# An antibody interface with a Trypanosoma protein

How does an antibody grip a surface where glutamates lie among aromatic rings and prolines? Charged groups need water or polar partners, while rings favor burial. This site belongs to the putative divalent cation tolerance protein from Trypanosoma.

Target: MFSVCYVTTPTSEVAREISRILVSSNKAACVNIVPSVTSVYRWEGQLCEEQECLMMIKTRTELLQEVIDSVKKNHPYSTPEVVSVPISSGSEEYLKWVEENTMPTSSNNNSGCSCR

Starting antibody Fv: VH: EVQLVESGGGLVQPGGSLRLSCAASGFNLKWHAMNWVRQAPGKGLEWVGEITSVLSGSTTHYAESVKGRFTISRDDSKNSLYLQMNSLKTEDTAVYYCARLENIGFRESNKVYILDPWGQGTTVTVSS VL: DIVMTQTPLSLSVTPGQPASISCKSSQSLVYSNGKNGLNWVLQKPGQSPQRLIYEASKRFSGVPDRFSGSGSGTDFTLKISRVEAEDVGVYYCMQTLTLPTFGQGTKLEIK

A model of the two together, with the target as the first chain:
Amino acid sequence: MFSVCYVTTPTSEVAREISRILVSSNKAACVNIVPSVTSVYRWEGQLCEEQECLMMIKTRTELLQEVIDSVKKNHPYSTPEVVSVPISSGSEEYLKWVEENTMPTSSNNNSGCSCR
Amino acid sequence: EVQLVESGGGLVQPGGSLRLSCAASGFNLKWHAMNWVRQAPGKGLEWVGEITSVLSGSTTHYAESVKGRFTISRDDSKNSLYLQMNSLKTEDTAVYYCARLENIGFRESNKVYILDPWGQGTTVTVSS
Amino acid sequence: DIVMTQTPLSLSVTPGQPASISCKSSQSLVYSNGKNGLNWVLQKPGQSPQRLIYEASKRFSGVPDRFSGSGSGTDFTLKISRVEAEDVGVYYCMQTLTLPTFGQGTKLEIK
């Protein structure tokens, strides 16, 4: 029902821009930005390391494809890292807030989200 | 999905001015260096200039043949690239393409650049 | 500026025969990561340039395997093992190590 989507970005400026896009379009309720992570990986046989930012995107699982598409569109990498994990449990009040602050993509829209 | 569309070409007299536009869709233009490339009738491709990404400071660079006459700019709110051409000469007659400089490497440390996509081109004719 | 020199400038080939195009740069095209910033693009009649080869030797998705690129540093070659009618157009080598520059182009025709 709810998921955390992880995205790495080259800088915090990119992370903030993508976060604003996701939150203002109601595709995500909240994005945490972890300012420094070390990415260690192999690319074409070479071991690589670099410093990046990590986004933690909280949303409803049914919106994950919209999040993925929006990240790909707004990310400077041609193959951005966009992966998710389900939230197995959480505080009821917080998860209700996440549901209320994200827009369903279907016609079954609980329009409790007023334009405030 | 990823697309560039040029517009604003036309017929202009020598010494005149013209402004070309390049509308981007399917990607956020400001994260990429953007280039103008032209092709005179029956001739090869000639690089005109570049504006770097906002992450690289949005700096501009020009071919010597156009330096001081052409200005590249970007409007992030419209996801659009522009080429302002002043003091036009007959040798500026060409089809003008915009093209994105894309890093197809996995991350910044393994960068490899290509020009993709290219727009369809817009024709500028400078004659009296 | 990095000068790119192509040879030949024109090539007329019988269908089914091989074709070879040379590209030489005035400076090494090797990035600090060891990869070559040499690309090949094809401009078919009446069309915009389209991508063909990157990193000197890697084909883009959808490019037939009869196209192969080779070379490193300053000397590069594009080969077409068996030319087909759809291969007609102008081939450009292009460097992206610095501000982009192009070879003069090689016009491929079928005879």
């Amino acid at each position: 029902m709810f998921s955390v989507c992880y995205v790495t970005t080259p800088t915090s400026e990119v992370a903030r821009e993508i976060s604003r896009i996701l939150v203002s379009s109601n595709k995500a309720a909240c994005v945490n930005i972890v300012p420094s992570v070390t990415s260690v990986y192999r690319w074409e046989g070479q071991l690589c390391e670099e410093q990046e930012c990590l986004m933690m995107i909280k949303t409803r699982t049914e919106l994950l494809q919209e999040v993925i598409d929006s990240v790909k569109k707004n990310h400077p990498y041609s193959t951005p890292e966009v992966v998710s994990v389900p939230i197995s449990s959480g505080s009821e009040e917080y998860l209700k807030w996440v549901e209320e602050n994200t827009m369903p993509t279907s016609s079954n829209n609980n329009s409790g989200c007023s334009c405030r | 999905e990823v697309q560039l569309v040029e517009s604003g070409g036309g017929l202009v007299q020598p010494g005149g001015s013209l402004r070309l536009s390049c509308a981007a869709s399917g990607f956020n233009l400001k994260w990429h260096a953007m280039n103008w490339v032209r092709q005179a009738p029956g001739k090869g491709l000639e690089w005109v200039g570049e504006i770097t990404s906002v992450l690289s400071g949005s700096t501009t660079h020009y071919a010597e043949s156009v330096k001081g006459r052409f200005t590249i700019s970007r409007d992030d709110s419209k996801n659009s690239l522009y080429l302002q051409m002043n003091s036009l000469k007959t040798e500026d007659t060409a089809v003008y393409y915009c093209a994105r400089l894309e890093n197809i490497g996995f991350r910044e440390s393994n960068k490899v650049y290509i020009l993709d996509p290219w727009g369809q081109g817009t024709t500028v004719t400078v004659s009296s | 500026d990095i000068v790119m020199t192509q040879t030949p400038l024109s090539l007329s080939v019988t269908p089914g025969q091989p074709a070879s195009i040379s590209c030489k740069s005035s400076q090494s095209l090797v990035y600090s990561n060891g990869k070559n910033g040499l690309n090949w693009v094809l401009q078919k009649p009446g069309q915009s340039p389209q991508r063909l080869i990157y990193e000197a030797s890697k084909r883009f998705s959808g490019v037939p395997d009869r196209f192969s690129g080779s070379g490193s540093g300053t000397d590069f070659t594009l080969k077409i093992s068996r030319v087909e009618a759809e291969d007609v157009g102008v081939y450009y080598c292009m460097q992206t190590l610095t501000l982009p520059t192009f070879g003069q182009g090689t016009k491929l025709e079928i005879k």

All structures and outcomes here are computed, and none is measured in an experiment. Numbering is sequential along each chain. Antibody residues are marked heavy or light; all others are the target's.

## The third heavy loop

What would you expect from mutating heavy glutamate 108 to tryptophan?

Prediction: Stronger binding, probably, and this variant becomes the current lead. The glutamate offers only a backbone hydrogen bond to Glu50. Tryptophan keeps it and rests against Pro10 and Tyr77, suggesting that this patch suits a nonpolar side chain.

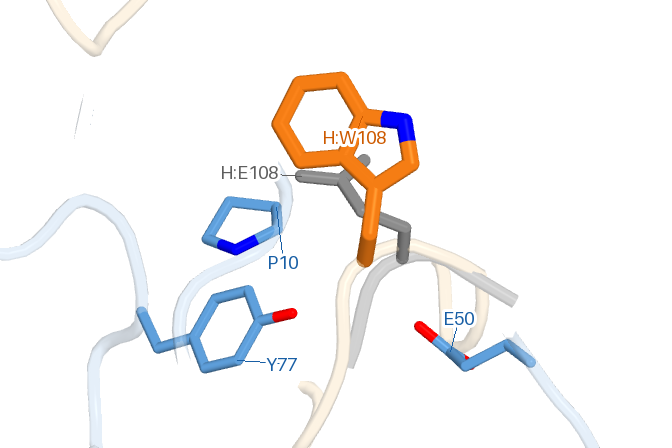
Heavy glutamate 108 (old side chain, gray) to tryptophan (new, orange), with target Pro10, Glu50 and Tyr77 in blue. Only one of the repeated predictions is pictured each time, with dashes for its possible hydrogen bonds; some don't hold up in repeat predictions, and the text doesn't count them.

Is heavy phenylalanine 106 to aspartate deleterious?

Prediction: Yes, so the lead stands. Phenylalanine lies against Trp43. Aspartate retains that contact and hydrogen-bonds to Tyr41, but sits near the negative Glu50, while heavy Asn110 loses hold of Tyr41. Repulsion plausibly outweighs the new bond.

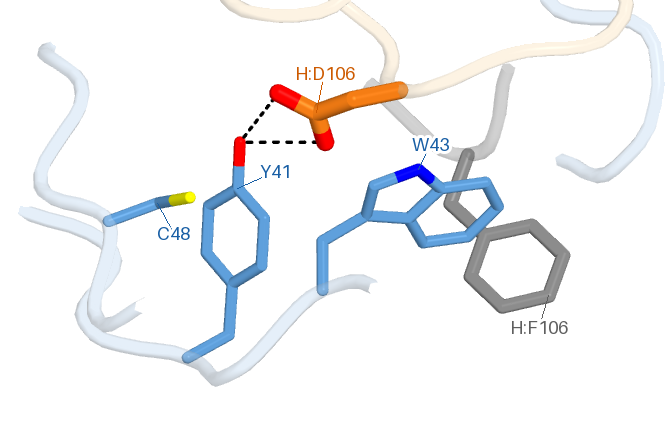
Heavy phenylalanine 106 to aspartate near Tyr41, Trp43 and Cys48, with the old binder overlaid on the new pose.

What happens to affinity with heavy phenylalanine 106 to proline plus light lysine 35 to leucine?

Prediction: It rises, and both mutations are kept. Proline still meets Trp43. Leucine gives up lysine's salt bridge to Glu44 but touches both that residue and Trp43. Better burial of the tryptophan may help, though neither mutation is tested alone.

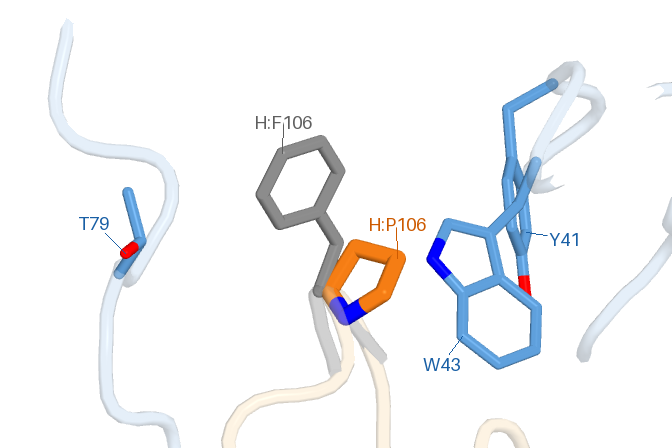
Heavy phenylalanine 106 to proline, with Tyr41, Trp43 and Thr79.

On a budget for improvements only, does heavy proline 106 to leucine qualify?

Prediction: No, binding is about flat, and proline stays. Leucine reaches Tyr41 as well as Trp43, and nearby residues gain hydrogen bonds, yet the extra contacts bring no clear benefit.

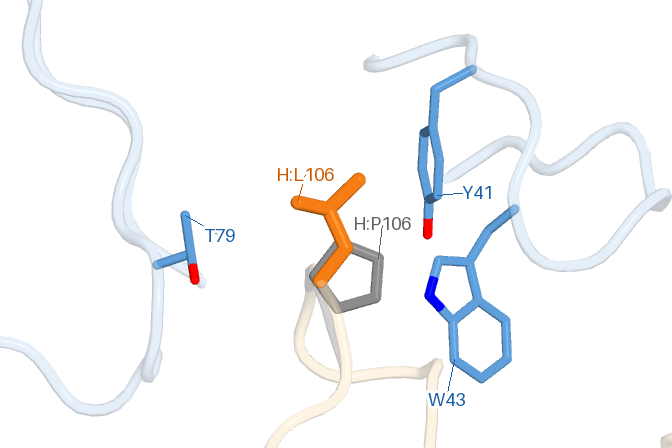
Heavy proline 106 to leucine, with Tyr41, Trp43 and Thr79.

## The first and third heavy loops

Would heavy phenylalanine 27 to aspartate with heavy arginine 107 to phenylalanine help or hurt?

Prediction: Hurt, badly. In the current lead, heavy Phe27 only grazes Lys73, whereas heavy Arg107 forms salt bridges with Glu52 and Glu81. Phenylalanine cannot replace these, a plausible cause, but the variant cannot be placed reliably and either mutation could be responsible.

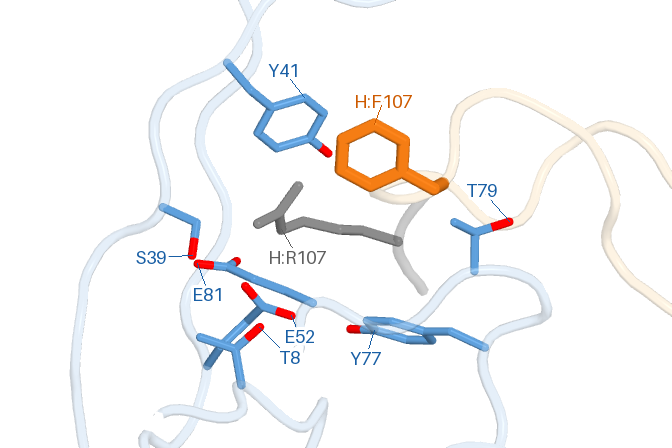
Heavy arginine 107 to phenylalanine, overlaid on the earlier pose, with Thr8, Ser39, Tyr41, Glu52, Tyr77, Thr79 and Glu81.

What would you expect from heavy phenylalanine 27 to proline?

Prediction: Much weaker binding, likely. Proline makes fuller contact with Lys73, but heavy Leu55 loses Pro76 and heavy Arg107 loses Ser39. These modest shifts hardly explain the drop; the phenylalanine may support its own loop's shape.

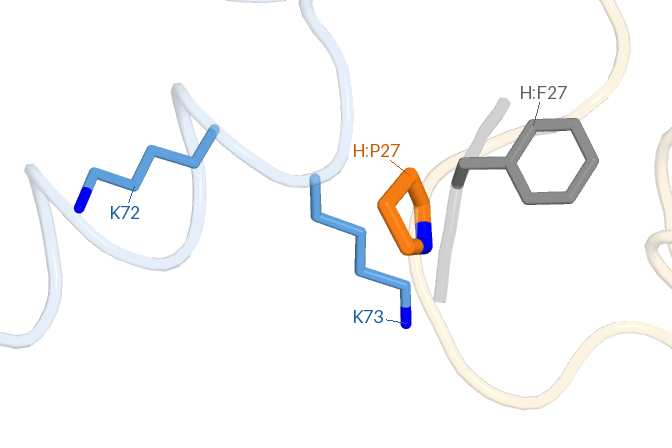
Heavy phenylalanine 27 to proline, with Lys72 and Lys73.

Is it deleterious to mutate both heavy asparagine 28 and heavy asparagine 103 to serine?

Prediction: Yes, severely. Heavy Ser28 keeps the backbone bond to Lys73 but trades a hydrogen bond to Glu17 for one to Asn74. Heavy Ser103 gains a backbone bond to Ser78, while heavy Val112 leaves Trp43. The contacts offer no clear reason for so large a loss.

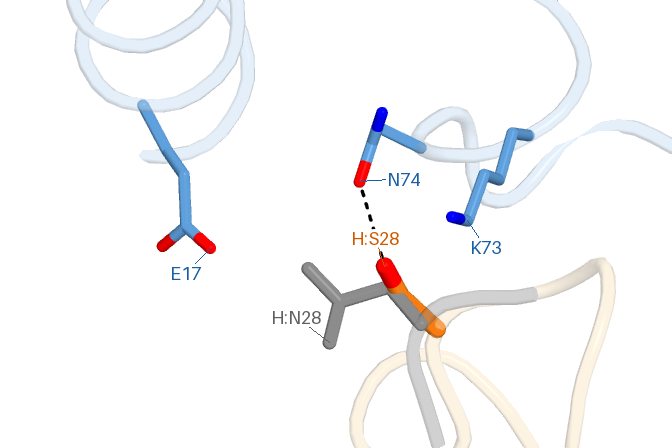
Heavy asparagine 28 to serine, with Glu17, Lys73 and Asn74.

## Around Trp43 and Glu50

What happens to affinity with heavy glycine 105 to arginine?

Prediction: It falls sharply. Where glycine merely brushes the target, arginine lies against Trp43, pairs with Glu44 and bonds to Ser78 through its backbone. However, heavy Arg107, Asn110 and Val112 lose packing against Ser39, Tyr41 and Trp43, respectively. The loop may need glycine's small size or flexibility.

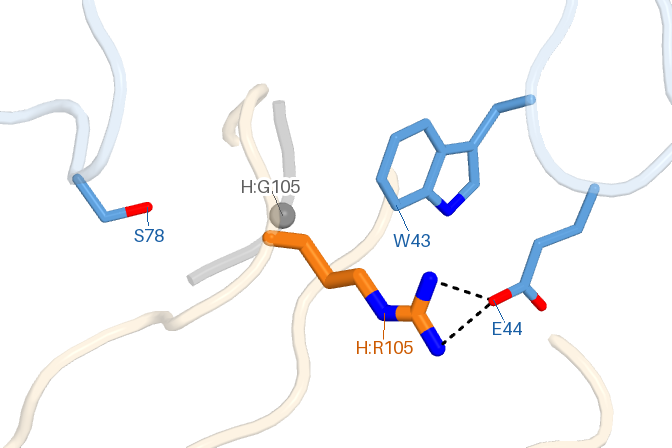
Heavy glycine 105 to arginine, with Trp43, Glu44 and Ser78.

If only gains are worth funding, does heavy glycine 105 to threonine plus heavy arginine 107 to asparagine qualify?

Prediction: No, binding drops steeply. Threonine settles against Trp43, but heavy Val112 and light Leu35 lose that ring. Asparagine hydrogen-bonds to Tyr41 without replacing the salt bridges to Glu52 and Glu81. Crowding and lost charge pairing could both contribute.

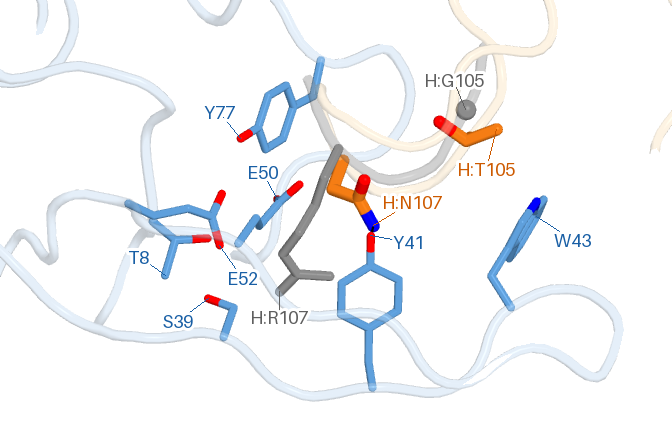
Heavy arginine 107 to asparagine and heavy glycine 105 to threonine, with Thr8, Ser39, Tyr41, Trp43, Glu50, Glu52 and Tyr77.

Would heavy leucine 55 to histidine with heavy serine 109 to phenylalanine help or hurt?

Prediction: Hurt, greatly. Leucine covers Val14 and Pro76, whereas histidine finds no stable partner. Phenylalanine leans on Glu50 but forfeits serine's hydrogen bonds to it. Either loss could matter.

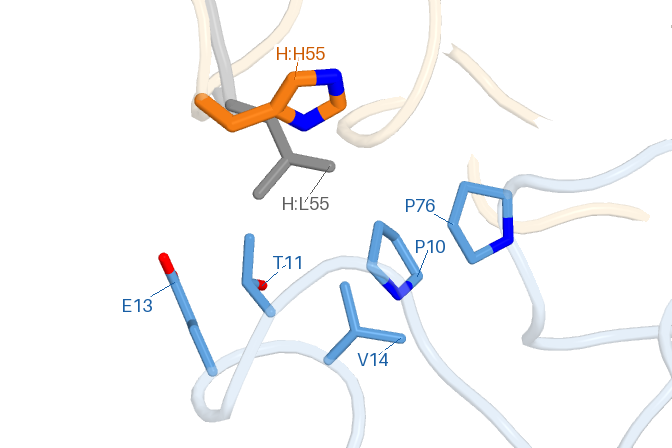
Heavy leucine 55 to histidine, with Pro10, Thr11, Glu13, Val14 and Pro76.

## From Lys73 to Ser78

What would you expect from heavy glycine 26 to serine plus heavy isoleucine 104 to valine?

Prediction: Roughly unchanged binding, so neither is kept. Before and after, these positions only skim Lys73 and Ser78, respectively, which may explain their tolerance.

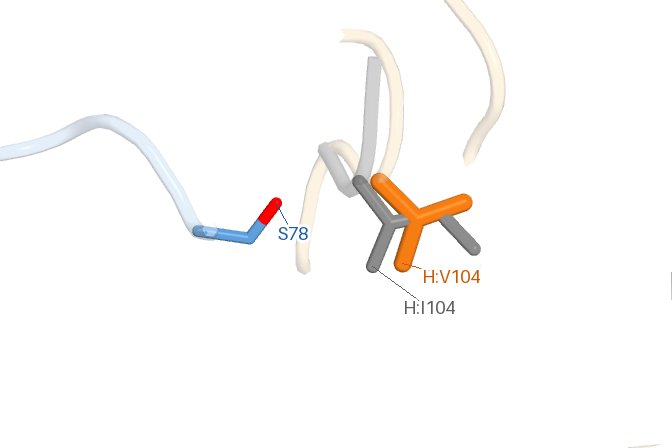
Heavy isoleucine 104 to valine, with Ser78.

Is heavy tryptophan 31 to leucine deleterious?

Prediction: Yes. Tryptophan spans Glu13, Val14, Glu17 and Pro76 and hydrogen-bonds to the Asn74 backbone. Leucine touches Asn74, His75 and Pro76, but lacks a side-chain donor and seems too small to reach the helix carrying Val14.

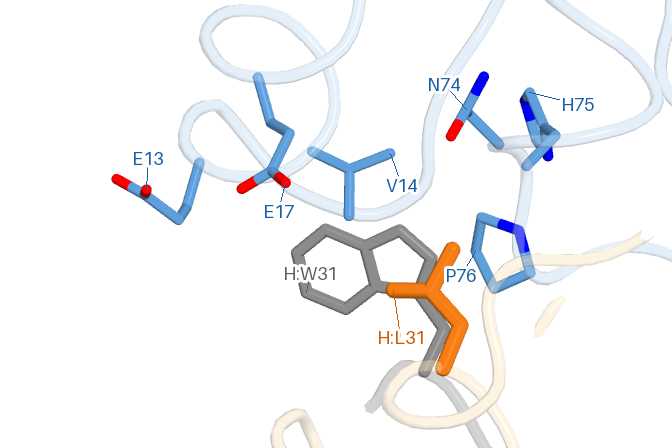
Heavy tryptophan 31 to leucine, with Glu13, Val14, Glu17, Asn74, His75 and Pro76.

What happens to affinity with heavy tryptophan 108 to leucine plus light asparagine 33 to serine?

Prediction: It rises, making this variant the current lead. Leucine still covers Pro10 and Tyr77, though without tryptophan's backbone bonds. Serine sits against Trp43, which asparagine scarcely reaches, and heavy Glu102 gains a hydrogen bond to Ser78. Neither mutation can be credited separately.

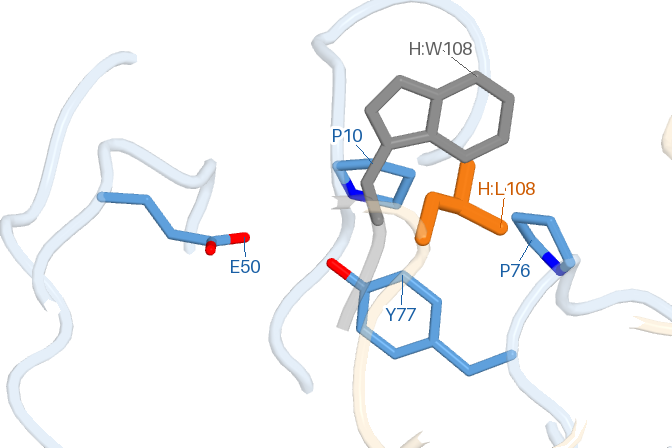
Heavy tryptophan 108 to leucine, with Pro10, Glu50, Pro76 and Tyr77.

Does heavy glutamate 102 to arginine earn a place in a budget reserved for improvements?

Prediction: No, binding stays about level, and glutamate remains. Both residues hydrogen-bond to Ser78, suggesting that the sign of the charge matters little here.

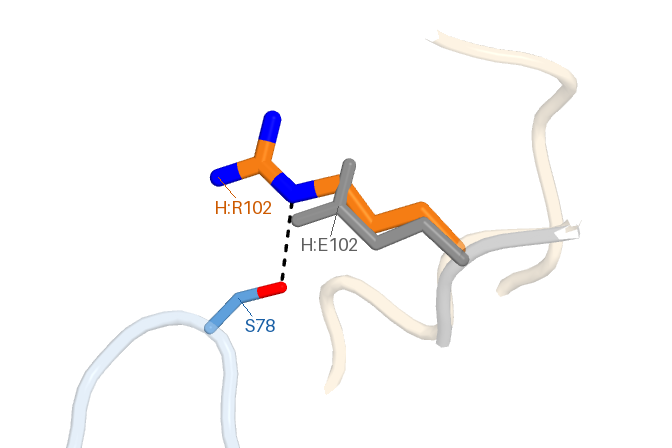
Heavy glutamate 102 to arginine, with Ser78.

## The whole interface

The best design carries heavy Pro106 and Leu108 with light Ser33 and Leu35. It is predicted to bind far better than the start, with a confidently modelled interface.

Final Fv: VH: EVQLVESGGGLVQPGGSLRLSCAASGFNLKWHAMNWVRQAPGKGLEWVGEITSVLSGSTTHYAESVKGRFTISRDDSKNSLYLQMNSLKTEDTAVYYCARLENIGPRLSNKVYILDPWGQGTTVTVSS VL: DIVMTQTPLSLSVTPGQPASISCKSSQSLVYSSGLNGLNWVLQKPGQSPQRLIYEASKRFSGVPDRFSGSGSGTDFTLKISRVEAEDVGVYYCMQTLTLPTFGQGTKLEIK

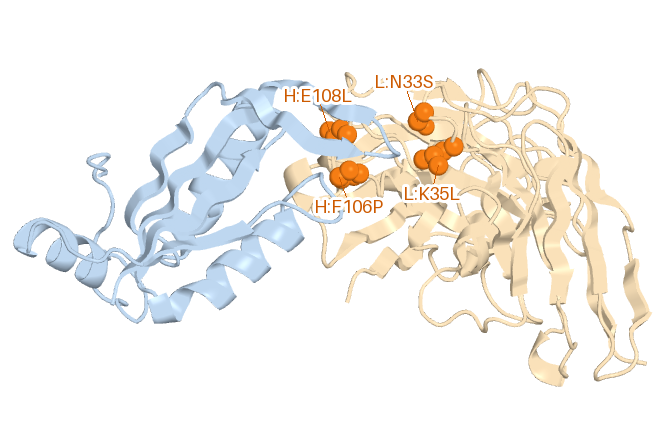
The final complex, with the target pale blue, the binder pale orange and side chains that differ from the start as orange spheres.

The predictions favor nonpolar cover for the target's rings: heavy Leu108 over Pro10 and Tyr77, and heavy Pro106, heavy Val112 and light Leu35 around Trp43, joined by the small light Ser33. At Val14 and Pro76 they favor the large aromatic heavy Trp31, probably helped by heavy Leu55.

The target's glutamates appear to want positive or hydrogen-bonding partners: heavy Arg107 for Glu52 and Glu81, and heavy Ser109 for Glu50, although both are changed only in double mutants. Heavy Lys30 and light Lys58 add untested salt bridges to Glu17 and Glu44.

The predictions argue against an acid at heavy 106 or 108, near Glu50, and against replacing heavy Phe27, heavy Gly105, or heavy Asn28 and Asn103 together. A residue with little target contact may still shape the loop that makes the interface.